Scientist: The target is an MTH938/NDUFAF3 family protein from Caulobacteraceae, possibly just one domain of it. Its site combines a helix, strands and loops, with hydrophobic side chains among charged ones.

The target sequence is: MLILQDEARPWPVRSLAELTPEQFAEVIGLGAREVEFVLLGVGQVNAQPPRAVREALARAGIGLEFMDTPTAARTYNLLTAEGRRLAAALIAI

The starting 68-residue minibinder is: SRLIERYRDIFLKELKKKGFKSKSDAVMFALAFARYMIAEYGSPDEEVQFEQYVELLNKLRDIIEERF

The predicted pose of the binder on its target:
């Protein structure tokens, strides 16, 4: 699931291993002014996202933090409650 | 766990020193702090390190929620 500007959207990413920069095209298209950073919920794996994804977001000036999916969802809710502009990219568990 | 408790105490001191006015700024600091401390001093085992990061972050979030 991808959450942008408090709207949940289908995001057909089932695992961290299949993650690619193209799956962040909507986030990158909005730009760093609209999306300060992405909270990535990695699902059931305890691993870093692919370098290509990290670099693509960095080139756009968009930050990236990664954690388990439940923690990402809770952190997203905390940060957006005060109007901070971010996206959540949540791989199902 | 001793590692997590020690870093929680350090975080509390830094949080007081920085004097954040908003909860979201404090949470942003917690994200950066947890990532740094666990990357520098956490387990060399990636799966354990990931779990340590999440555990630390959750404790830091609880401190922030209590204070804000």
């Amino acid at each position: 699931m991808l959450i942008l500007q408090d709207e949940a959207r289908p995001w057909p990413v089932r695992s961290l291993a299949e993650l690619t920069p193209e799956q962040f095209a909507e986030v990158i298209g909005l730009g760093a002014r609209e999306v300060e950073f992405v909270l990535l919920g990695v699902g059931q794996v305890n691993a870093q996202p692919p370098r290509a994804v990290r670099e693509a977001l960095a080139r756009a000036g968009i930050g990236l933090e990664f954690m388990d999916t439940p923690t990402a969802a809770r952190t997203y809710n905390l940060l957006t409650a005060e109007g901070r502009r971010l996206a959540a990219a949540l791989i199902a568990i | 766990s001793r590692l997590i408790e020690r870093y929680r105490d350090i975080f509390l001191k830094e949080l007081k020193k920085k004097g954040f006015k908003s909860k979201s700024d404090a949470v942003m600091f917690a994200l950066a702090f947890a990532r740094y401390m666990i990357a520098e001093y956490g387990s060399p085992d990636e799966e354990v390190q990931f779990e340590q990061y999440v555990e630390l972050l959750n404790k830091l979030r609880d401190i922030i929620e209590e204070r804000f």

Colleague: All structures and binding outcomes here are computed, not measured. Each design modifies the current lead, initially this starting binder, and replaces it only if predicted to be better.

Scientist: True or false: E65K, in the binder's third helix, would favor binding.

Colleague: False; predicted binding is far worse. Binder Glu65 only grazes target Leu78, and with lysine no reliable complex emerges. A positive charge may be unwelcome near target Arg74.

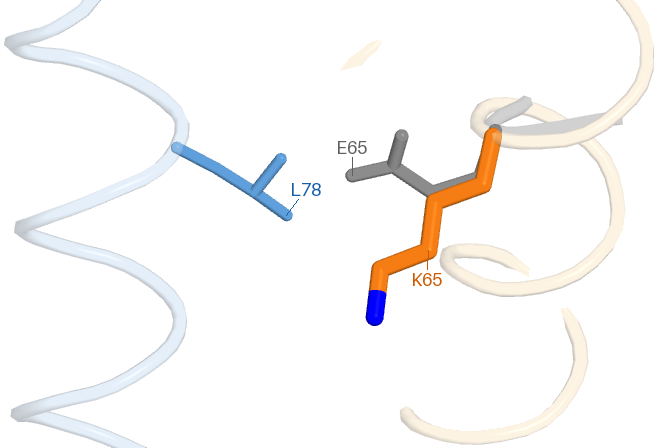
E65K overlaid on the earlier pose near target Leu78, with the old side chain gray, the new one orange and target residues blue. These views use one predicted model apiece and draw its polar contacts as dashes; the discussion ignores those that don't recur across predictions.

Scientist: How does I63V, in the same helix, compare with the current lead?

Colleague: It probably underperforms it by far. Binder Ile63 has no consistent target contact, so the contacts don't explain why valine leaves the placement uncertain.

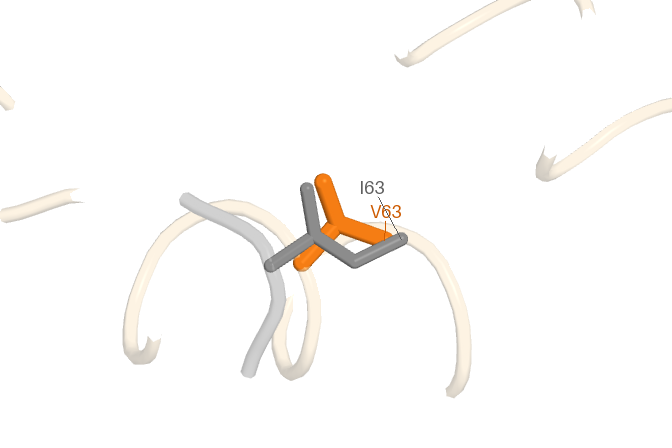
I63V, with no target residue close enough to draw.

Scientist: How does E47L, early in that helix, alter the interaction?

Colleague: The predicted interaction is diminished. Binder Glu47 rests against target Asn46, while leucine gives no dependable pose. That polar loop residue may prefer a polar neighbor.

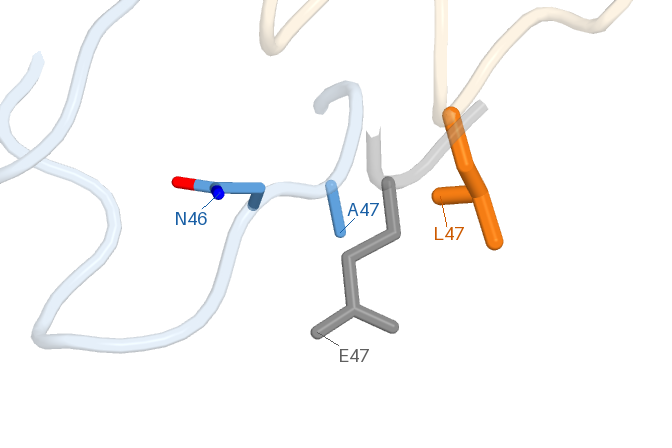
E47L beside target Asn46 and Ala47.

Scientist: How do S24G and R35K together, in the second helix, look for binding?

Colleague: Poor; predicted binding deteriorates, with no convincing pose. Binder Ser24 hydrogen-bonds to target Glu82 and Arg84. Binder Arg35 forms a salt bridge with target Glu65 and hydrogen-bonds to the target's Phe66 backbone. Glycine lacks the hydroxyl and lysine offers fewer hydrogen bonds, so either could be responsible.

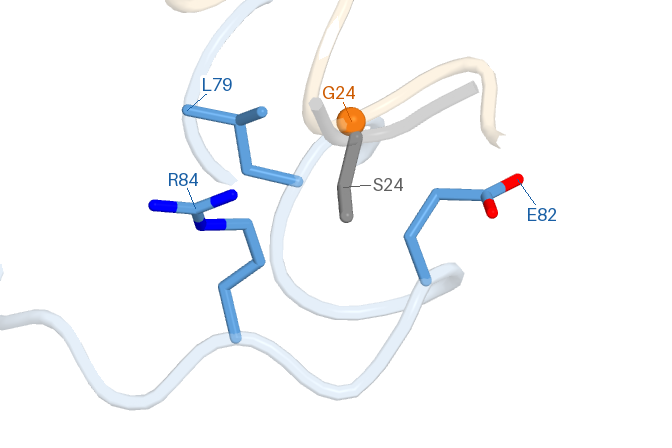
S24G near target Leu79, Glu82 and Arg84.

Scientist: Does L57F, in the third helix, make a better binder?

Colleague: Yes, a far better one in the predictions, and it becomes the current lead. Binder Leu57 lies against target Met67, whereas phenylalanine meets target Thr71 and Thr75. Binder Arg61 also gains packing against target Arg74. The broad ring plausibly fits the target helix more snugly.

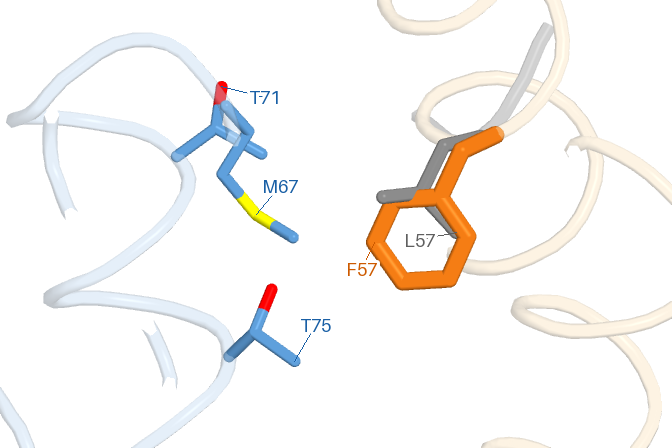
L57F among target Met67, Thr71 and Thr75.

Scientist: With K23V, in the second helix, would the binder hold on more firmly?

Colleague: No, much less firmly, by prediction. Binder Lys23 lies along target Leu78, and its backbone hydrogen-bonds to target Glu82. Valine gives no trustworthy pose; perhaps its short, branched side chain cannot reproduce that packing.

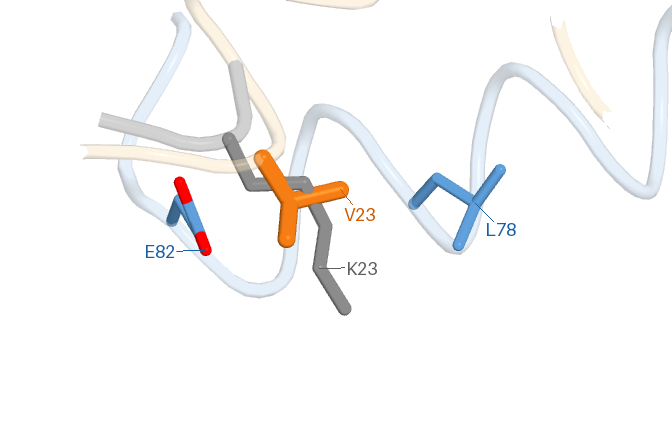
K23V near target Leu78 and Glu82.

Scientist: True or false: V54L with R61Y, both in the third helix, would favor binding.

Colleague: False; the pair is predicted to disfavor it. Binder Leu54 keeps valine's contact with target Met67 and adds Asp68. Tyrosine retains arginine's packing on target Arg74 and Leu78, adds Thr75 and hydrogen-bonds to the Arg74 backbone. But binder Phe57 loses target Thr75. Crowding is possible, though neither change can be singled out.

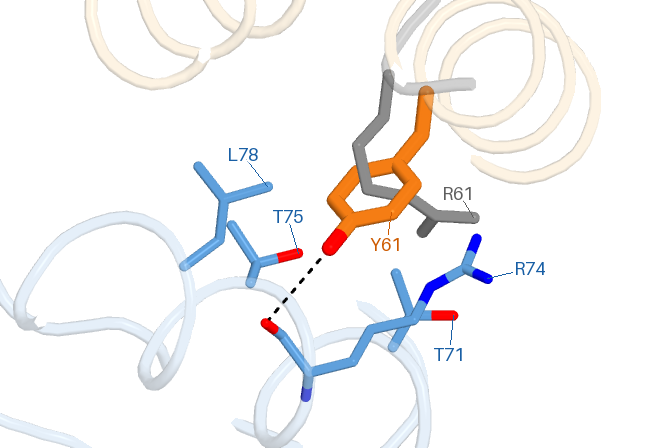
R61Y beside target Thr71, Arg74, Thr75 and Leu78.

Scientist: How does F57I compare with the current lead?

Colleague: It probably falls far short. Where phenylalanine covers target Thr71 and Thr75, isoleucine just brushes Thr71. Binder Arg35 also loses its hydrogen bond to target Phe66, and binder Arg61 its packing on target Arg74. Branching near the backbone may be the wrong shape here.

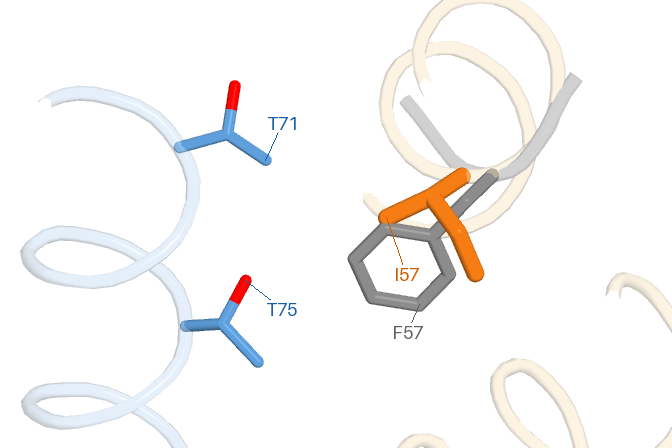
F57I near target Thr71 and Thr75.

Scientist: What does R61K do to the interaction?

Colleague: It is greatly diminished in the model. Both side chains touch target Leu78 and put positive charge near target Arg74, but only arginine packs against Arg74. Binder Leu31 also loses target Phe37, and binder Arg35 its bond to target Phe66. Lysine seems to keep the repulsion without the compensating fit.

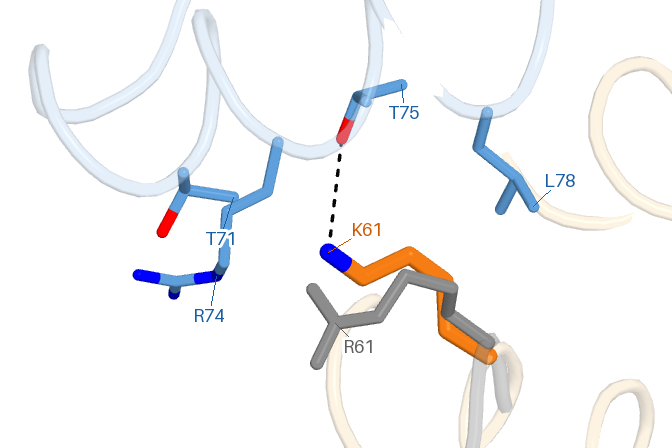
R61K beside target Thr71, Arg74, Thr75 and Leu78.

Scientist: How does Y7L, in the first helix, look for binding?

Colleague: Promising: predicted binding improves, and this becomes the current lead, with Phe57 retained. Neither tyrosine nor leucine consistently touches the target, so the contacts offer no explanation.

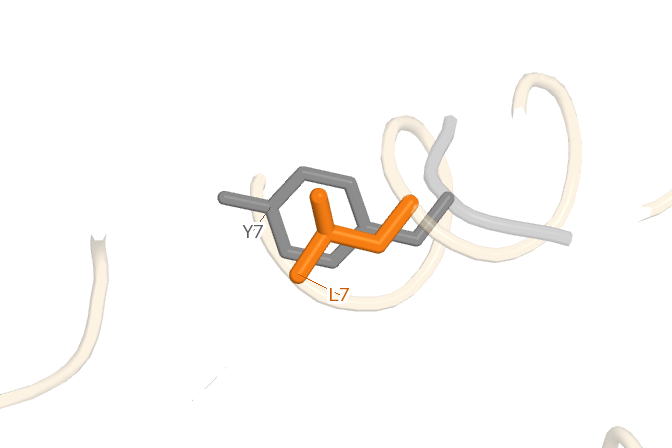
Y7L, with no target residue near enough to show.

Scientist: Does V27N, in the second helix, make a better binder?

Colleague: No, a far worse one is predicted, with no reliable placement. Binder Val27 sits against target Leu79. Asparagine would press a polar amide onto that hydrophobic surface, probably leaving its hydrogen bonds unsatisfied.

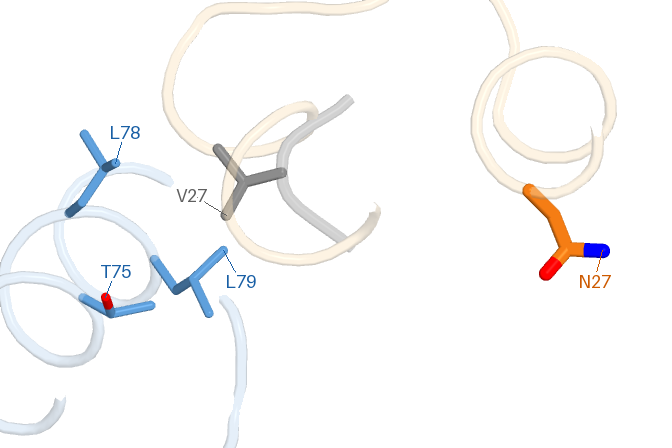
V27N overlaid on the earlier pose near target Thr75, Leu78 and Leu79.

Scientist: Would S24A with F50W give a firmer hold?

Colleague: No, a much weaker predicted hold, and no dependable complex. Alanine removes the binder's Ser24 hydroxyl beside target Glu82 and Arg84. Binder Phe50, in the third helix, nestles among target Val42, Asn46, Ala47, Phe66 and Met67, where tryptophan may be too large. Either change could account for it.

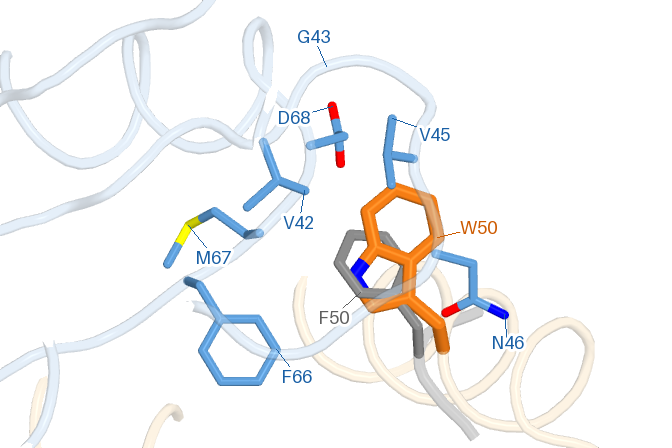
F50W among target residues including Val42, Asn46, Phe66 and Met67.

Scientist: True or false: S24W with R35L would favor binding.

Colleague: False; predicted binding suffers badly, and the pose is uncertain. Tryptophan puts bulk where binder Ser24 bonds to target Glu82 and Arg84, while leucine cannot make binder Arg35's salt bridge to target Glu65. Their effects can't be separated.

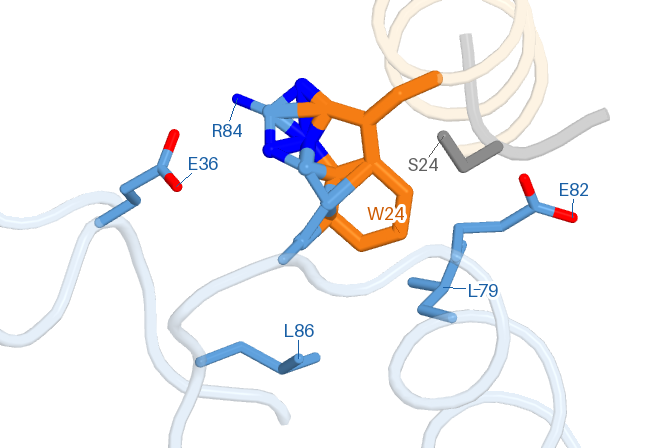
S24W near target Glu36, Leu79, Glu82, Arg84 and Leu86.

Scientist: How does E65L measure up to the current lead?

Colleague: It probably underperforms it. In this lead, binder Glu65 forms a salt bridge with target Arg74, which leucine trades for packing on target Leu78. Together with the lysine result, that suggests negative charge is valuable here.

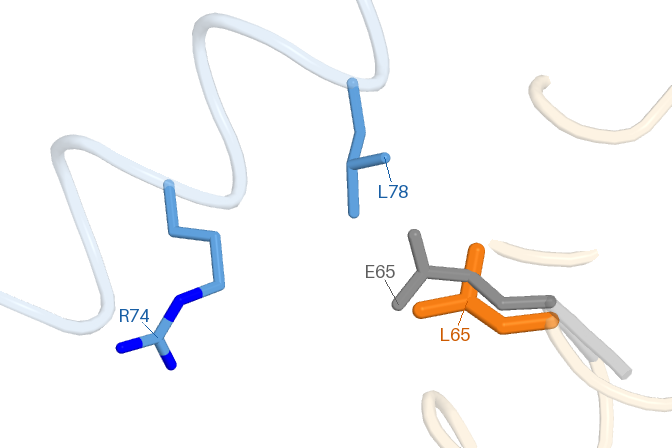
E65L beside target Arg74 and Leu78.

Scientist: How does S24H by itself alter the interaction?

Colleague: The predicted interaction is greatly diminished, with no credible pose. Histidine can hydrogen-bond, but its ring probably cannot reproduce serine's compact links to target Glu82 and Arg84. This fits the other designs replacing binder Ser24, and isolates the position.

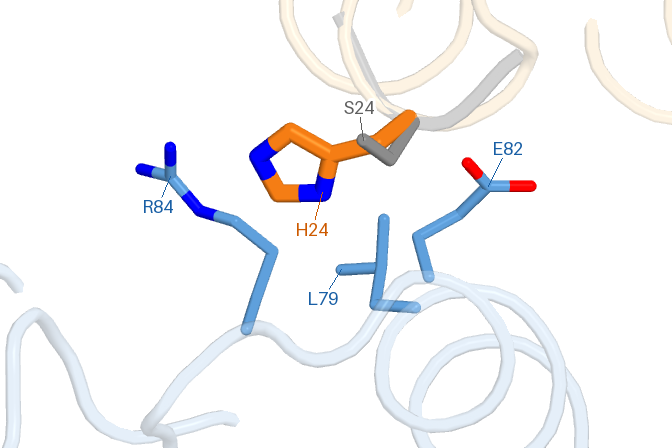
S24H near target Leu79, Glu82 and Arg84.

Scientist: How do F57L and R61L look together?

Colleague: Promising: predicted binding improves, making this the current lead. Binder Leu57 keeps target Thr71 and exchanges Thr75 for Met67, while binder Leu31 picks up Thr75. Binder Leu61 packs against target Arg74 and Leu78 as arginine does, but without the positive charge. Relief of repulsion is plausible, though the gain belongs to the pair.

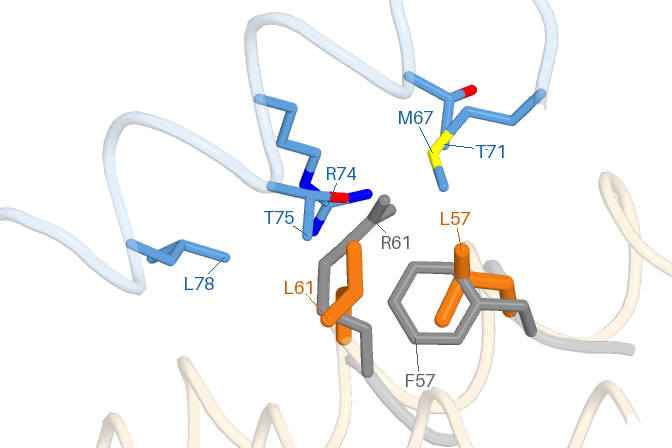
F57L and R61L among target Met67, Thr71, Arg74, Thr75 and Leu78.

Scientist: Does D62N, in the third helix, make a better binder?

Colleague: No, predicted binding is about the same, so the current lead stays. Binder Asp62's salt bridge to target Arg74 becomes a hydrogen bond, and binder Asn58 loses a backbone hydrogen bond to that arginine. A neutral polar partner apparently suffices.

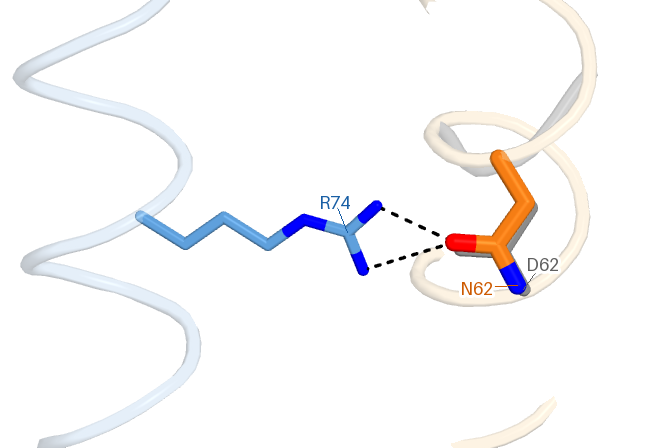
D62N beside target Arg74.

Scientist: With E46S, early in the third helix, would the binder hold more firmly?

Colleague: No, about as firmly as before, by prediction, and the change isn't kept. Binder Glu46 leans on target Gln48, whereas serine only skims target Asn46. This loop contact seems dispensable.

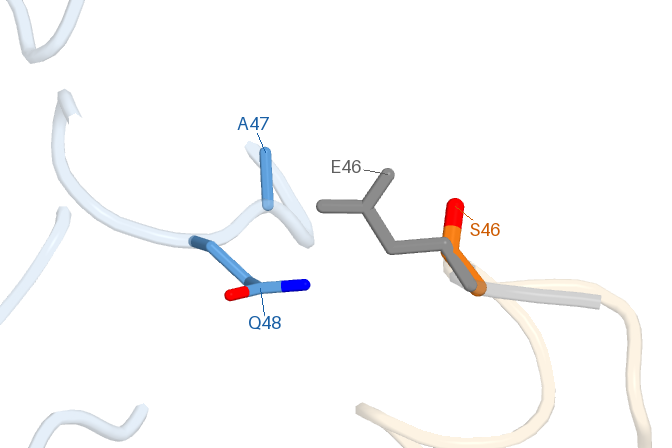
E46S near target Ala47 and Gln48.

Scientist: Which design comes out best overall?

Colleague: The one carrying Y7L and R61L, with position 57 back to its original leucine. It is predicted to bind far better than the start, with a confidently modelled interface.

Its sequence is: SRLIERLRDIFLKELKKKGFKSKSDAVMFALAFARYMIAEYGSPDEEVQFEQYVELLNKLLDIIEERF

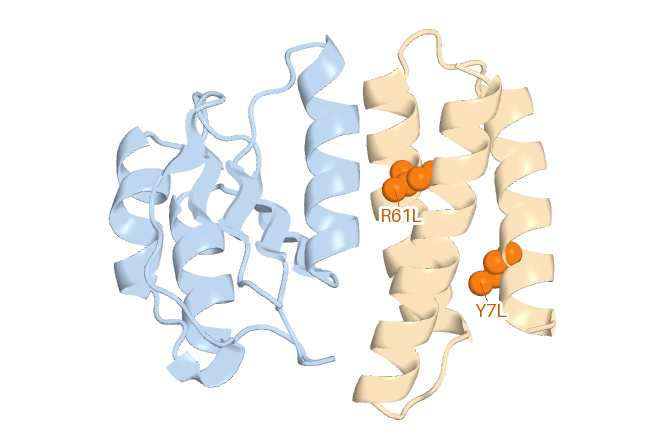
The whole final complex, with the target pale blue, the binder pale orange and side chains differing from the start as orange spheres.

Scientist: So what does this target want from a binder?

Colleague: The predictions favor hydrophobic packing bordered by well-placed polar groups. In the binder's second helix, they favor Lys23 and a small, hydrogen-bonding Ser24 by target Glu82, and a nonpolar Val27 against target Leu78 and Leu79. Binder Met28 and Leu31 cover target Phe37, though neither is varied. Binder Arg35, facing target Glu65, and Phe50, by target Phe66 and Met67, look worth keeping, but are changed only in pairs.

In the third helix, they favor leucines at 57 and 61 together, or phenylalanine at 57 when 61 is arginine. Target Arg74 suits an acidic residue at binder position 65 and either aspartate or asparagine at 62. Away from the interface, Leu7 and Ile63 are preferred for reasons the contacts don't reveal. The predictions argue against bulk at binder position 24, a polar amide at 27, leucine at 47, isoleucine at 57, and lysine at 61 or 65.